Side-chain changes in a minibinder for ribosomal protein bS6

The binder covers the β-sheet face of small ribosomal subunit protein bS6, along with neighbouring loops and helices, a surface where hydrophobic side chains lie among charged ones. All structures and binding outcomes here are computed, not measured.

Target sequence: MEIKKLYECTVIINGGLEDDAIAATMDEVRNVIAKNGGDIENVLEVGRRTMAYPIGKQTIGSYAHIEFRGEPSGLAAIETAFRYNENILRFLIVHLSTPLLEMRKRVEKYSVVIGSPEDQSEEDQQEESVAAKK

Starting binder, three helices in 68 residues: SYYAMALRRLMELVIALVDPNLSSEEKVEQLEEIVLEISGKKYEDMSIEELFETADKIEAKIREMRNQ

Structure prediction before any mutation:
């Protein structure tokens, strides 16, 4: 049995697409990860940004970062699916190794010591509670 | 978070610099080579300040290449 590892996936979607096509592409990204045994733990959709240089004729990309746990053996199928999706301009999946995780913890401690923890997971703070409103 | 921003910035630079036909593992290996060449350290061993400084140097090199 292969142990699941933590990964961070960056995808750049064609920013020239309409919003619903970008959203549909993000839905497919999530589905591909899940179908291949990935458990998505966090999604940050950055939105449209000017890319550092063109990819083909495209100068605008829609950026997203997805943290998921999965088996190393499942990555090839995820990457193949992303590579053949014409709406995904680029992607990169990085293993969040123990040194990277320890570095993340050190930064969190530093932020707390300085005071207001700006990095106290803006993504986590944006995760809305489904608790009653009003 | 500063860590999340630094890591994501390095990933964006890899996308800019590395052959898109490589696997993600191969792209990360090439990032390590670039980082080691510029800074003498693996990115996993850097402080957060060193990560931002290295990312700035890589980005400046990309912009210099594009302005030629």
């Amino acid at each position: 049995m292969e142990i699941k590892k933590l990964y961070e996936c960056t995808v750049i979607i064609n920013g020239g697409l309409e919003d619903d096509a970008i959203a549909a592409t993000m839905d497919e990204v999530r589905n591909v990860i899940a179908k291949n045994g990935g458990d998505i733990e966090n999604v940050l959709e950055v939105g449209r940004r000017t890319m550092a240089y063109p990819i083909g004729k495209q100068t605008i990309g829609s950026y997203a970062h997805i943290e998921f746990r999965g088996e190393p053996s499942g990555l090839a199928a995820i990457e193949t699916a992303f590579r053949y999706n014409e709406n995904i301009l680029r992607f990169l999946i990085v293993h969040l190794s123990t040194p990277l995780l320890e570095m993340r913890k050190r930064v969190e401690k530093y932020s707390v010591v300085i005071g207001s923890p700006e990095d106290q997971s803006e993504e986590d703070q944006q995760e809305e509670s489904v608790a009653a409103k009003k | 978070s500063y860590y999340a921003m630094a890591l994501r910035r390095l990933m964006e630079l890899v996308i800019a610099l590395v052959d898109p036909n490589l696997s993600s593992e191969e792209k990360v290996e090439q990032l390590e080579e670039i980082v080691l060449e510029i800074s003498g350290k693996k990115y996993e061993d850097m402080s957060i300040e060193e990560l931002f400084e290295t990312a700035d140097k890589i980005e400046a090199k990309i912009r210099e290449m594009r302005n030629q």

How would you classify the effect on binding of histidine in place of Ser1, arginine in place of Tyr43 and tyrosine in place of Arg66? In the starting binder, Ser1 has no steady partner, loop residue Tyr43 touches target Leu100, and Arg66 meets target Tyr53.

Prediction: Decreased, so the start remains the running best. The mutant has no reliable modelled placement, leaving the cause open.

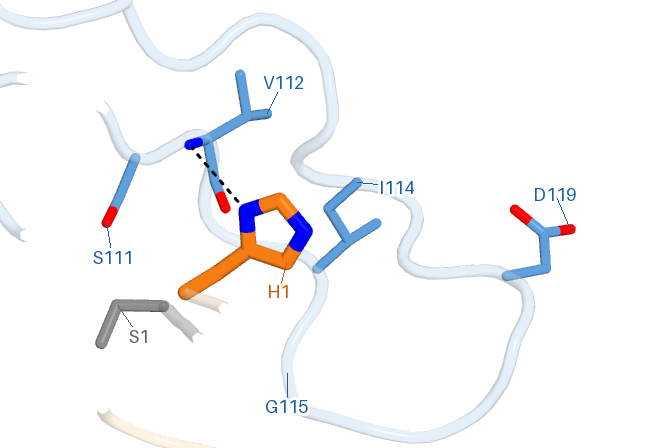
Histidine in place of Ser1 near target Ser111, Val112 and Ile114, with the old side chain gray, the new orange and the target's residues blue. In every panel, a dashed line is a polar contact in that particular model; a bond that most other predictions lack is treated as absent in the text.

Are tyrosine in place of Ile15 and leucine in place of Ser24 tolerated without loss of affinity? Ile15, in helix 1, lies against target Arg90; Ser24, in helix 2, hydrogen-bonds to target Glu79 and the backbone of target Ile93.

Prediction: No, much affinity is lost, and no convincing complex emerges. Leucine cannot make serine's side-chain hydrogen bonds, which may contribute.

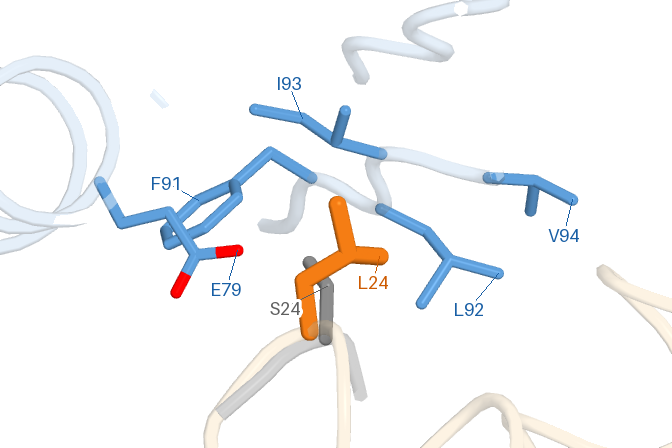
Leucine in place of Ser24, laid onto the earlier pose, near target Glu79 and Ile93.

What verdict would you give serine in place of Arg8, isoleucine in place of Tyr43 and lysine in place of Met46? Arg8 has no steady partner, Tyr43 touches target Leu100, and loop residue Met46 grazes target Met103 and Arg106.

Prediction: Unfavourable; binding falls sharply. Without a dependable structure, no single change can be blamed.

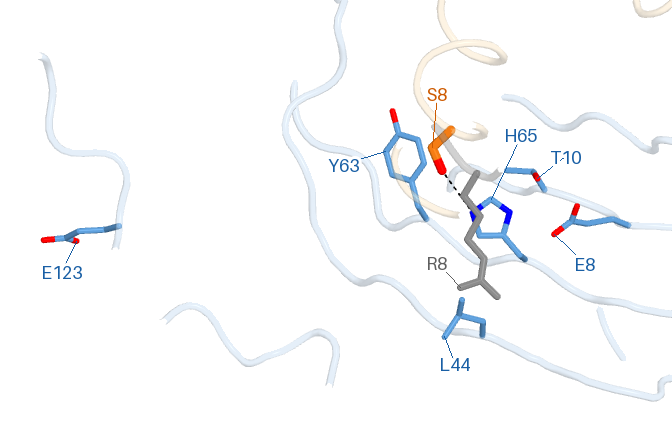
Serine in place of Arg8, near target Glu8, Leu44 and His65.

Is binding increased, decreased or unchanged by methionine in place of Leu13, phenylalanine in place of Ala16 and proline in place of Ile48? In helix 1, Leu13 lacks a steady contact and Ala16 touches target Tyr53; in helix 3, Ile48 meets target Val107.

Prediction: Greatly increased, and this mutant becomes the running best. The binder shifts, with Phe16 nestling among target Ile12, Met51, Ala52, Tyr53 and Ile55. Met13 brushes target Tyr53, and Pro48 keeps target Val107. Filling a hydrophobic patch beyond alanine's reach probably helps, though no change is isolated.

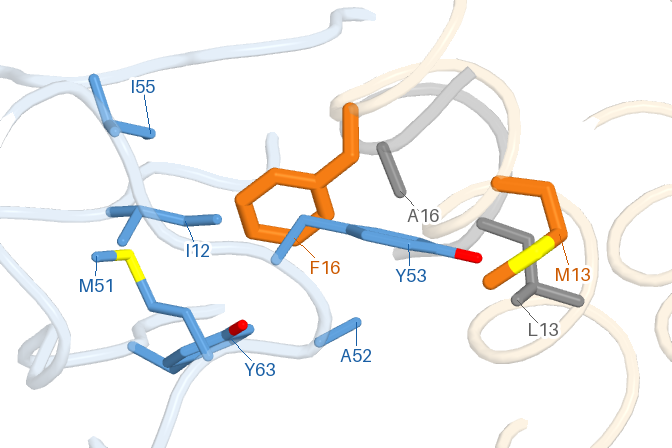
Phenylalanine in place of Ala16 and methionine in place of Leu13, near target Ile12, Met51, Tyr53 and Ile55.

Is leucine in place of Ile62, a helix 3 residue with no steady target contact, tolerated?

Prediction: Yes, with affinity about unchanged. Leu62 reaches target Tyr53, apparently to little benefit, and is not kept.

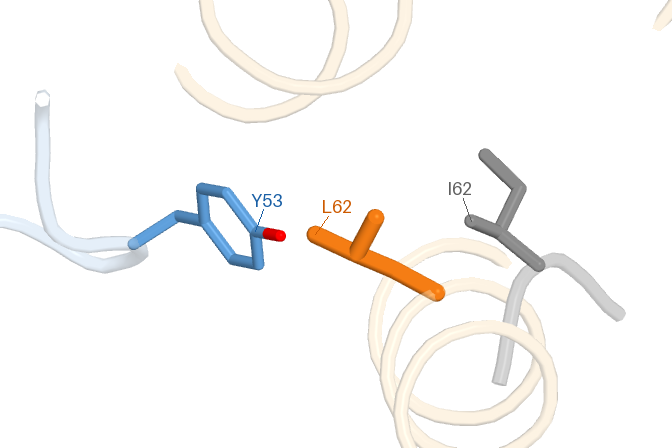
Leucine in place of Ile62, beside target Tyr53.

What is your verdict on arginine in place of Phe16, aspartate in place of Glu44 and isoleucine in place of Arg66? Phe16 fills the hydrophobic patch, loop residue Glu44 touches target Leu100, and Arg66 meets target Tyr53.

Prediction: Neutral; binding is roughly flat, and the running best stands. Arg16 lies along target Ile12, Tyr53 and Ile55 and hydrogen-bonds to the target loop's backbone. Asp44 bonds to target Ser97, and Ile66 touches target Ala52 and Tyr53. Arginine's long chain and polar bonds may substitute for the ring.

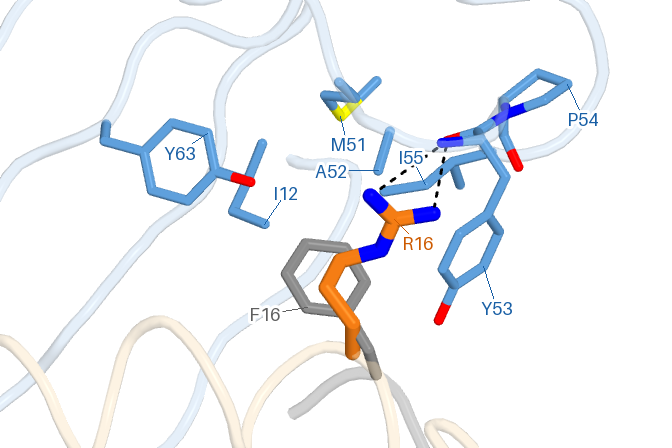
Arginine in place of Phe16, near target Ile12, Tyr53, Pro54 and Ile55.

How would you classify isoleucine in place of Tyr3, a helix 1 residue resting against target Leu100, Met103, Arg104 and Val107?

Prediction: Binding is increased, giving a new running best. The binder shifts, bringing Ile3 to target Tyr110 and binder Leu7 to target Met103. Binder Arg8, however, loses a salt bridge and approaches the like-charged target Arg49, so the contacts do not readily explain the gain.

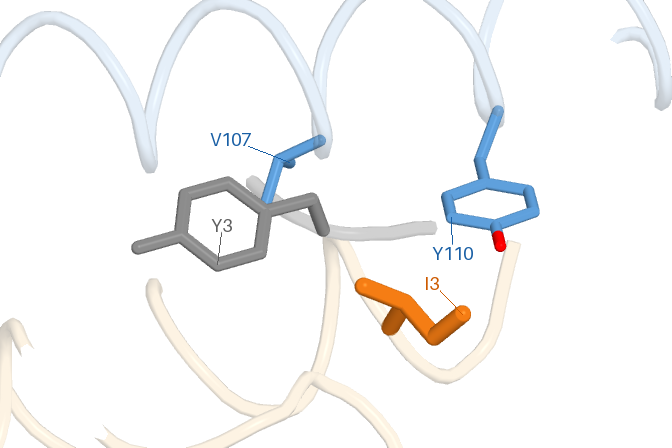
Isoleucine in place of Tyr3, with the old binder laid onto the new pose, near target Val107 and Tyr110.

Is leucine in place of Ile62 tolerated in this background, where Ile62 again has no steady partner?

Prediction: Yes, with affinity much the same. Leu62 makes no steady contact either, which probably explains why. It is not kept.

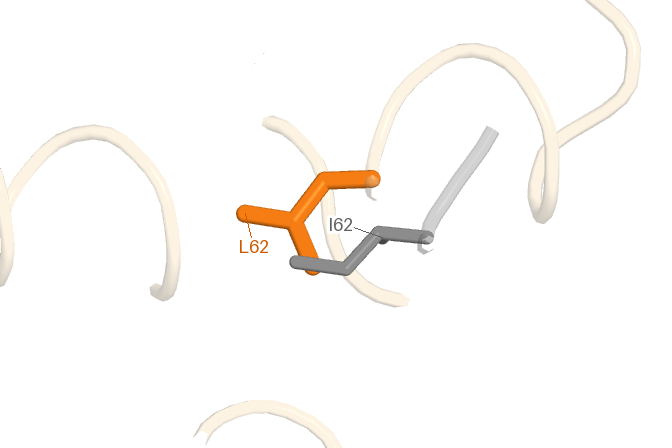
Leucine in place of Ile62, with no target residue close enough to draw.

What verdict would you give methionine in place of Ile15 and alanine in place of Ser24? Ile15 sits on target Thr10, Arg90 and Leu92, while Ser24 hydrogen-bonds to target Glu79 and Ile93.

Prediction: Unfavourable; binding drops steeply. In a shifted pose, Met15 also reaches target Ile12 and Phe91, but Ala24 retains only a backbone bond to target Glu79. Losing the hydroxyl is a plausible cause, although both Ser24 mutants also alter Ile15.

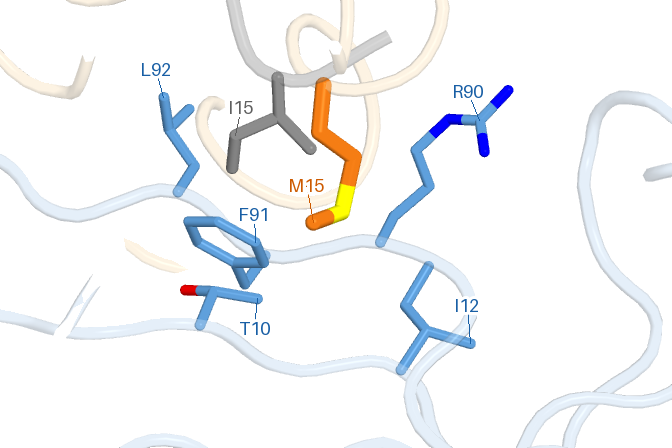
Methionine in place of Ile15, near target Thr10, Ile12, Arg90 and Leu92.

How would you classify glutamate in place of Asp45, a loop residue that skims target Pro99?

Prediction: Binding is about unchanged, and the running best stays. Glu45 only grazes target Arg106, suggesting that either acid serves at this edge.

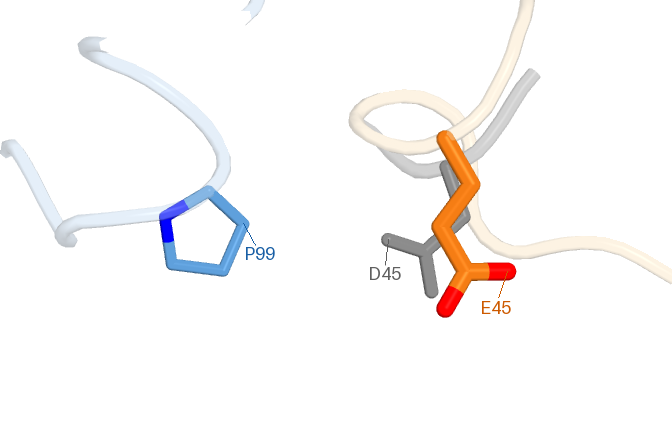
Glutamate in place of Asp45, beside target Pro99.

Are asparagine in place of Ala4, asparagine in place of Pro20 and valine in place of Glu44 tolerated? Ala4 brushes target Val107 and Ser111, loop residue Pro20 contacts target Arg83 and Arg90, and Glu44 touches target Pro99 and Leu100.

Prediction: No, affinity falls a long way. Asn4 grazes target Arg104, Asn20 keeps proline's partners, and Val44 loses target Leu100. A loop loosened by removing proline might contribute, but the changes cannot be separated.

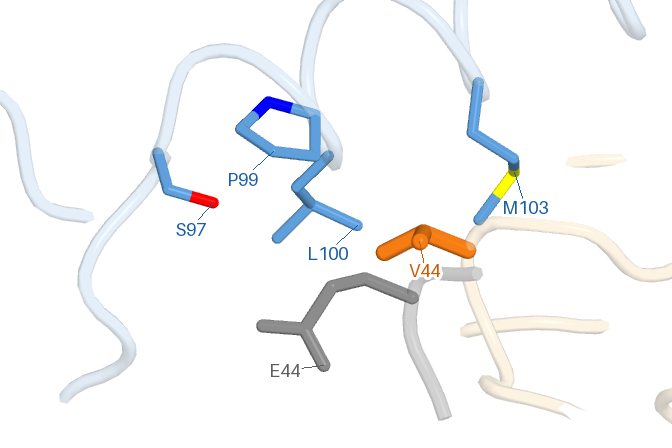
Valine in place of Glu44, near target Ser97, Pro99 and Leu100.

What is your verdict on phenylalanine in place of Met46 and lysine in place of Leu51? Met46 skims target Met103 and Arg106, and Leu51, in helix 3, rests on that same methionine.

Prediction: Unfavourable; binding goes far down. The binder shifts, and neither new residue holds a target contact. A rigid ring and a charge may both disturb the local hydrophobic packing.

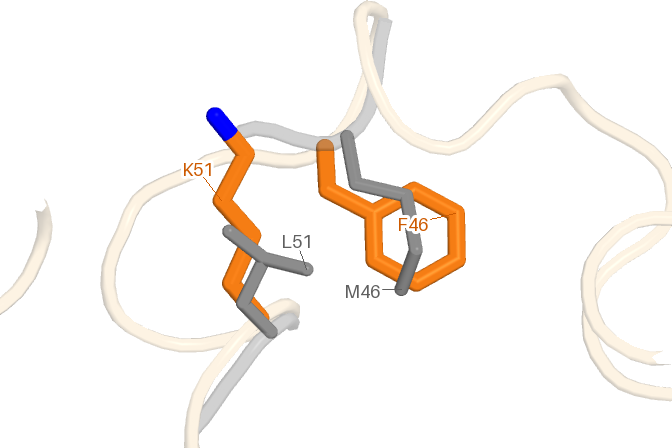
Phenylalanine in place of Met46 and lysine in place of Leu51, with the old binder laid onto the new pose and no target residue in range.

Is binding increased, decreased or unchanged by tyrosine in place of Ile3 and methionine in place of Leu31? Ile3 touches target Tyr110; Leu31, in helix 2, has no steady partner.

Prediction: Increased, and both changes enter the running best. The pose shifts, setting Tyr3 against target Leu100, Met103 and Arg104, while Met31 brushes target Leu92 and Val94. Binder Arg8 leaves target Arg49 and regains its salt bridge with target Glu8. Since isoleucine previously outperformed tyrosine, the gain may depend on Met31 or on the pairing.

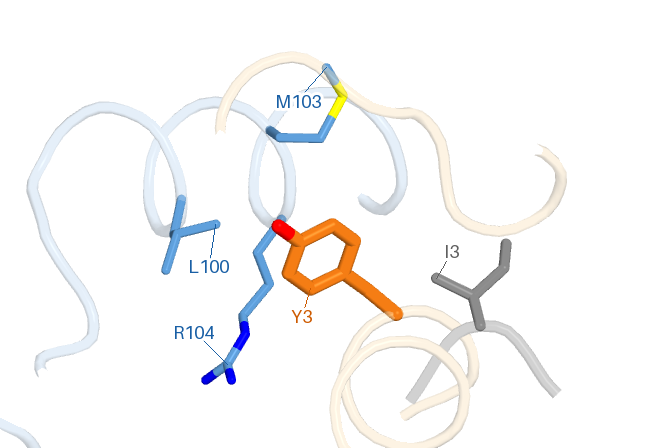
Tyrosine in place of Ile3, with the old binder laid onto the new pose, near target Leu100, Met103 and Arg104.

Is arginine in place of Tyr43, which leans on target Leu100, tolerated?

Prediction: No, affinity is lost. Arg43 still reaches that leucine, but a flexible, charged chain probably suits it less well than tyrosine's ring.

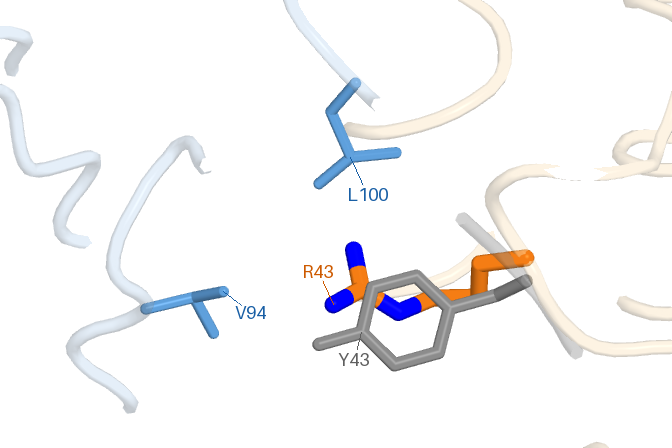
Arginine in place of Tyr43, near target Val94 and Leu100.

What verdict would you give valine in place of Met46, which only just reaches target Met103?

Prediction: Unfavourable; binding declines sharply. Val46 makes the same faint contact, so direct contacts do not explain the loss. Elsewhere binder Glu12 loses its hydrogen bond to target His65, hinting that methionine supports the binder's shape.

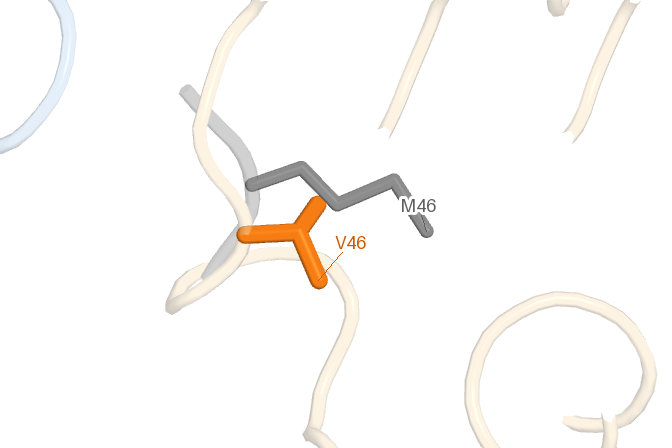
Valine in place of Met46, with no target residue close enough to draw.

How would you classify tyrosine in place of Pro20, valine in place of Lys27 and tryptophan in place of Tyr43? Pro20 touches target Arg90, Lys27 lies on target Leu92 and hydrogen-bonds to the backbone of target Phe91, and Tyr43 meets target Leu100.

Prediction: Binding is greatly decreased. Tyr20 adds a backbone bond to target Arg83 and Trp43 reaches target Val94, but Val27 cannot make lysine's hydrogen bond. That loss, or poorly accommodated bulk in the loops, may outweigh the additions.

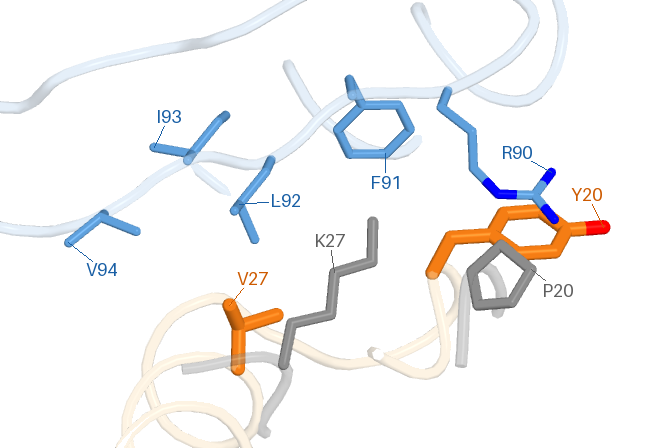
Tyrosine in place of Pro20 and valine in place of Lys27, near target Arg90, Phe91 and Leu92.

The overall best differs from the start by Met13, Phe16, Met31 and Pro48. It is predicted to bind far better, with a confidently modelled interface.

Final sequence: SYYAMALRRLMEMVIFLVDPNLSSEEKVEQMEEIVLEISGKKYEDMSPEELFETADKIEAKIREMRNQ

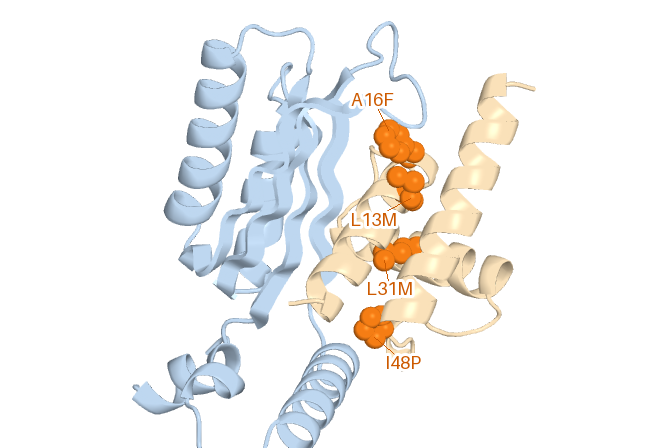
The whole final complex, with the target pale blue, the binder pale orange and side chains that differ from the start as orange spheres.

What does this target want from a binder? The predictions favour hydrophobic Met11 and Ile15 over the sheet around target Leu92, and a large side chain at binder position 16 beside target Tyr53: phenylalanine, or possibly arginine. Binder Arg8 pairs with target Glu8 and Glu67, and binder Glu12 with target Arg49. In helix 2, they favour keeping the hydrogen-bonding Ser24 and Lys27, though neither is changed alone.

Near the target helix bearing Leu100 and Met103, the predictions favour binder Tyr43 and Met46, with tyrosine or isoleucine at position 3 depending on context. Positions 45 and 62 accept conservative changes. The clearest things to avoid are arginine at 43 and valine at 46, while combined changes also argue against replacing binder Ile15, Pro20 or Leu51.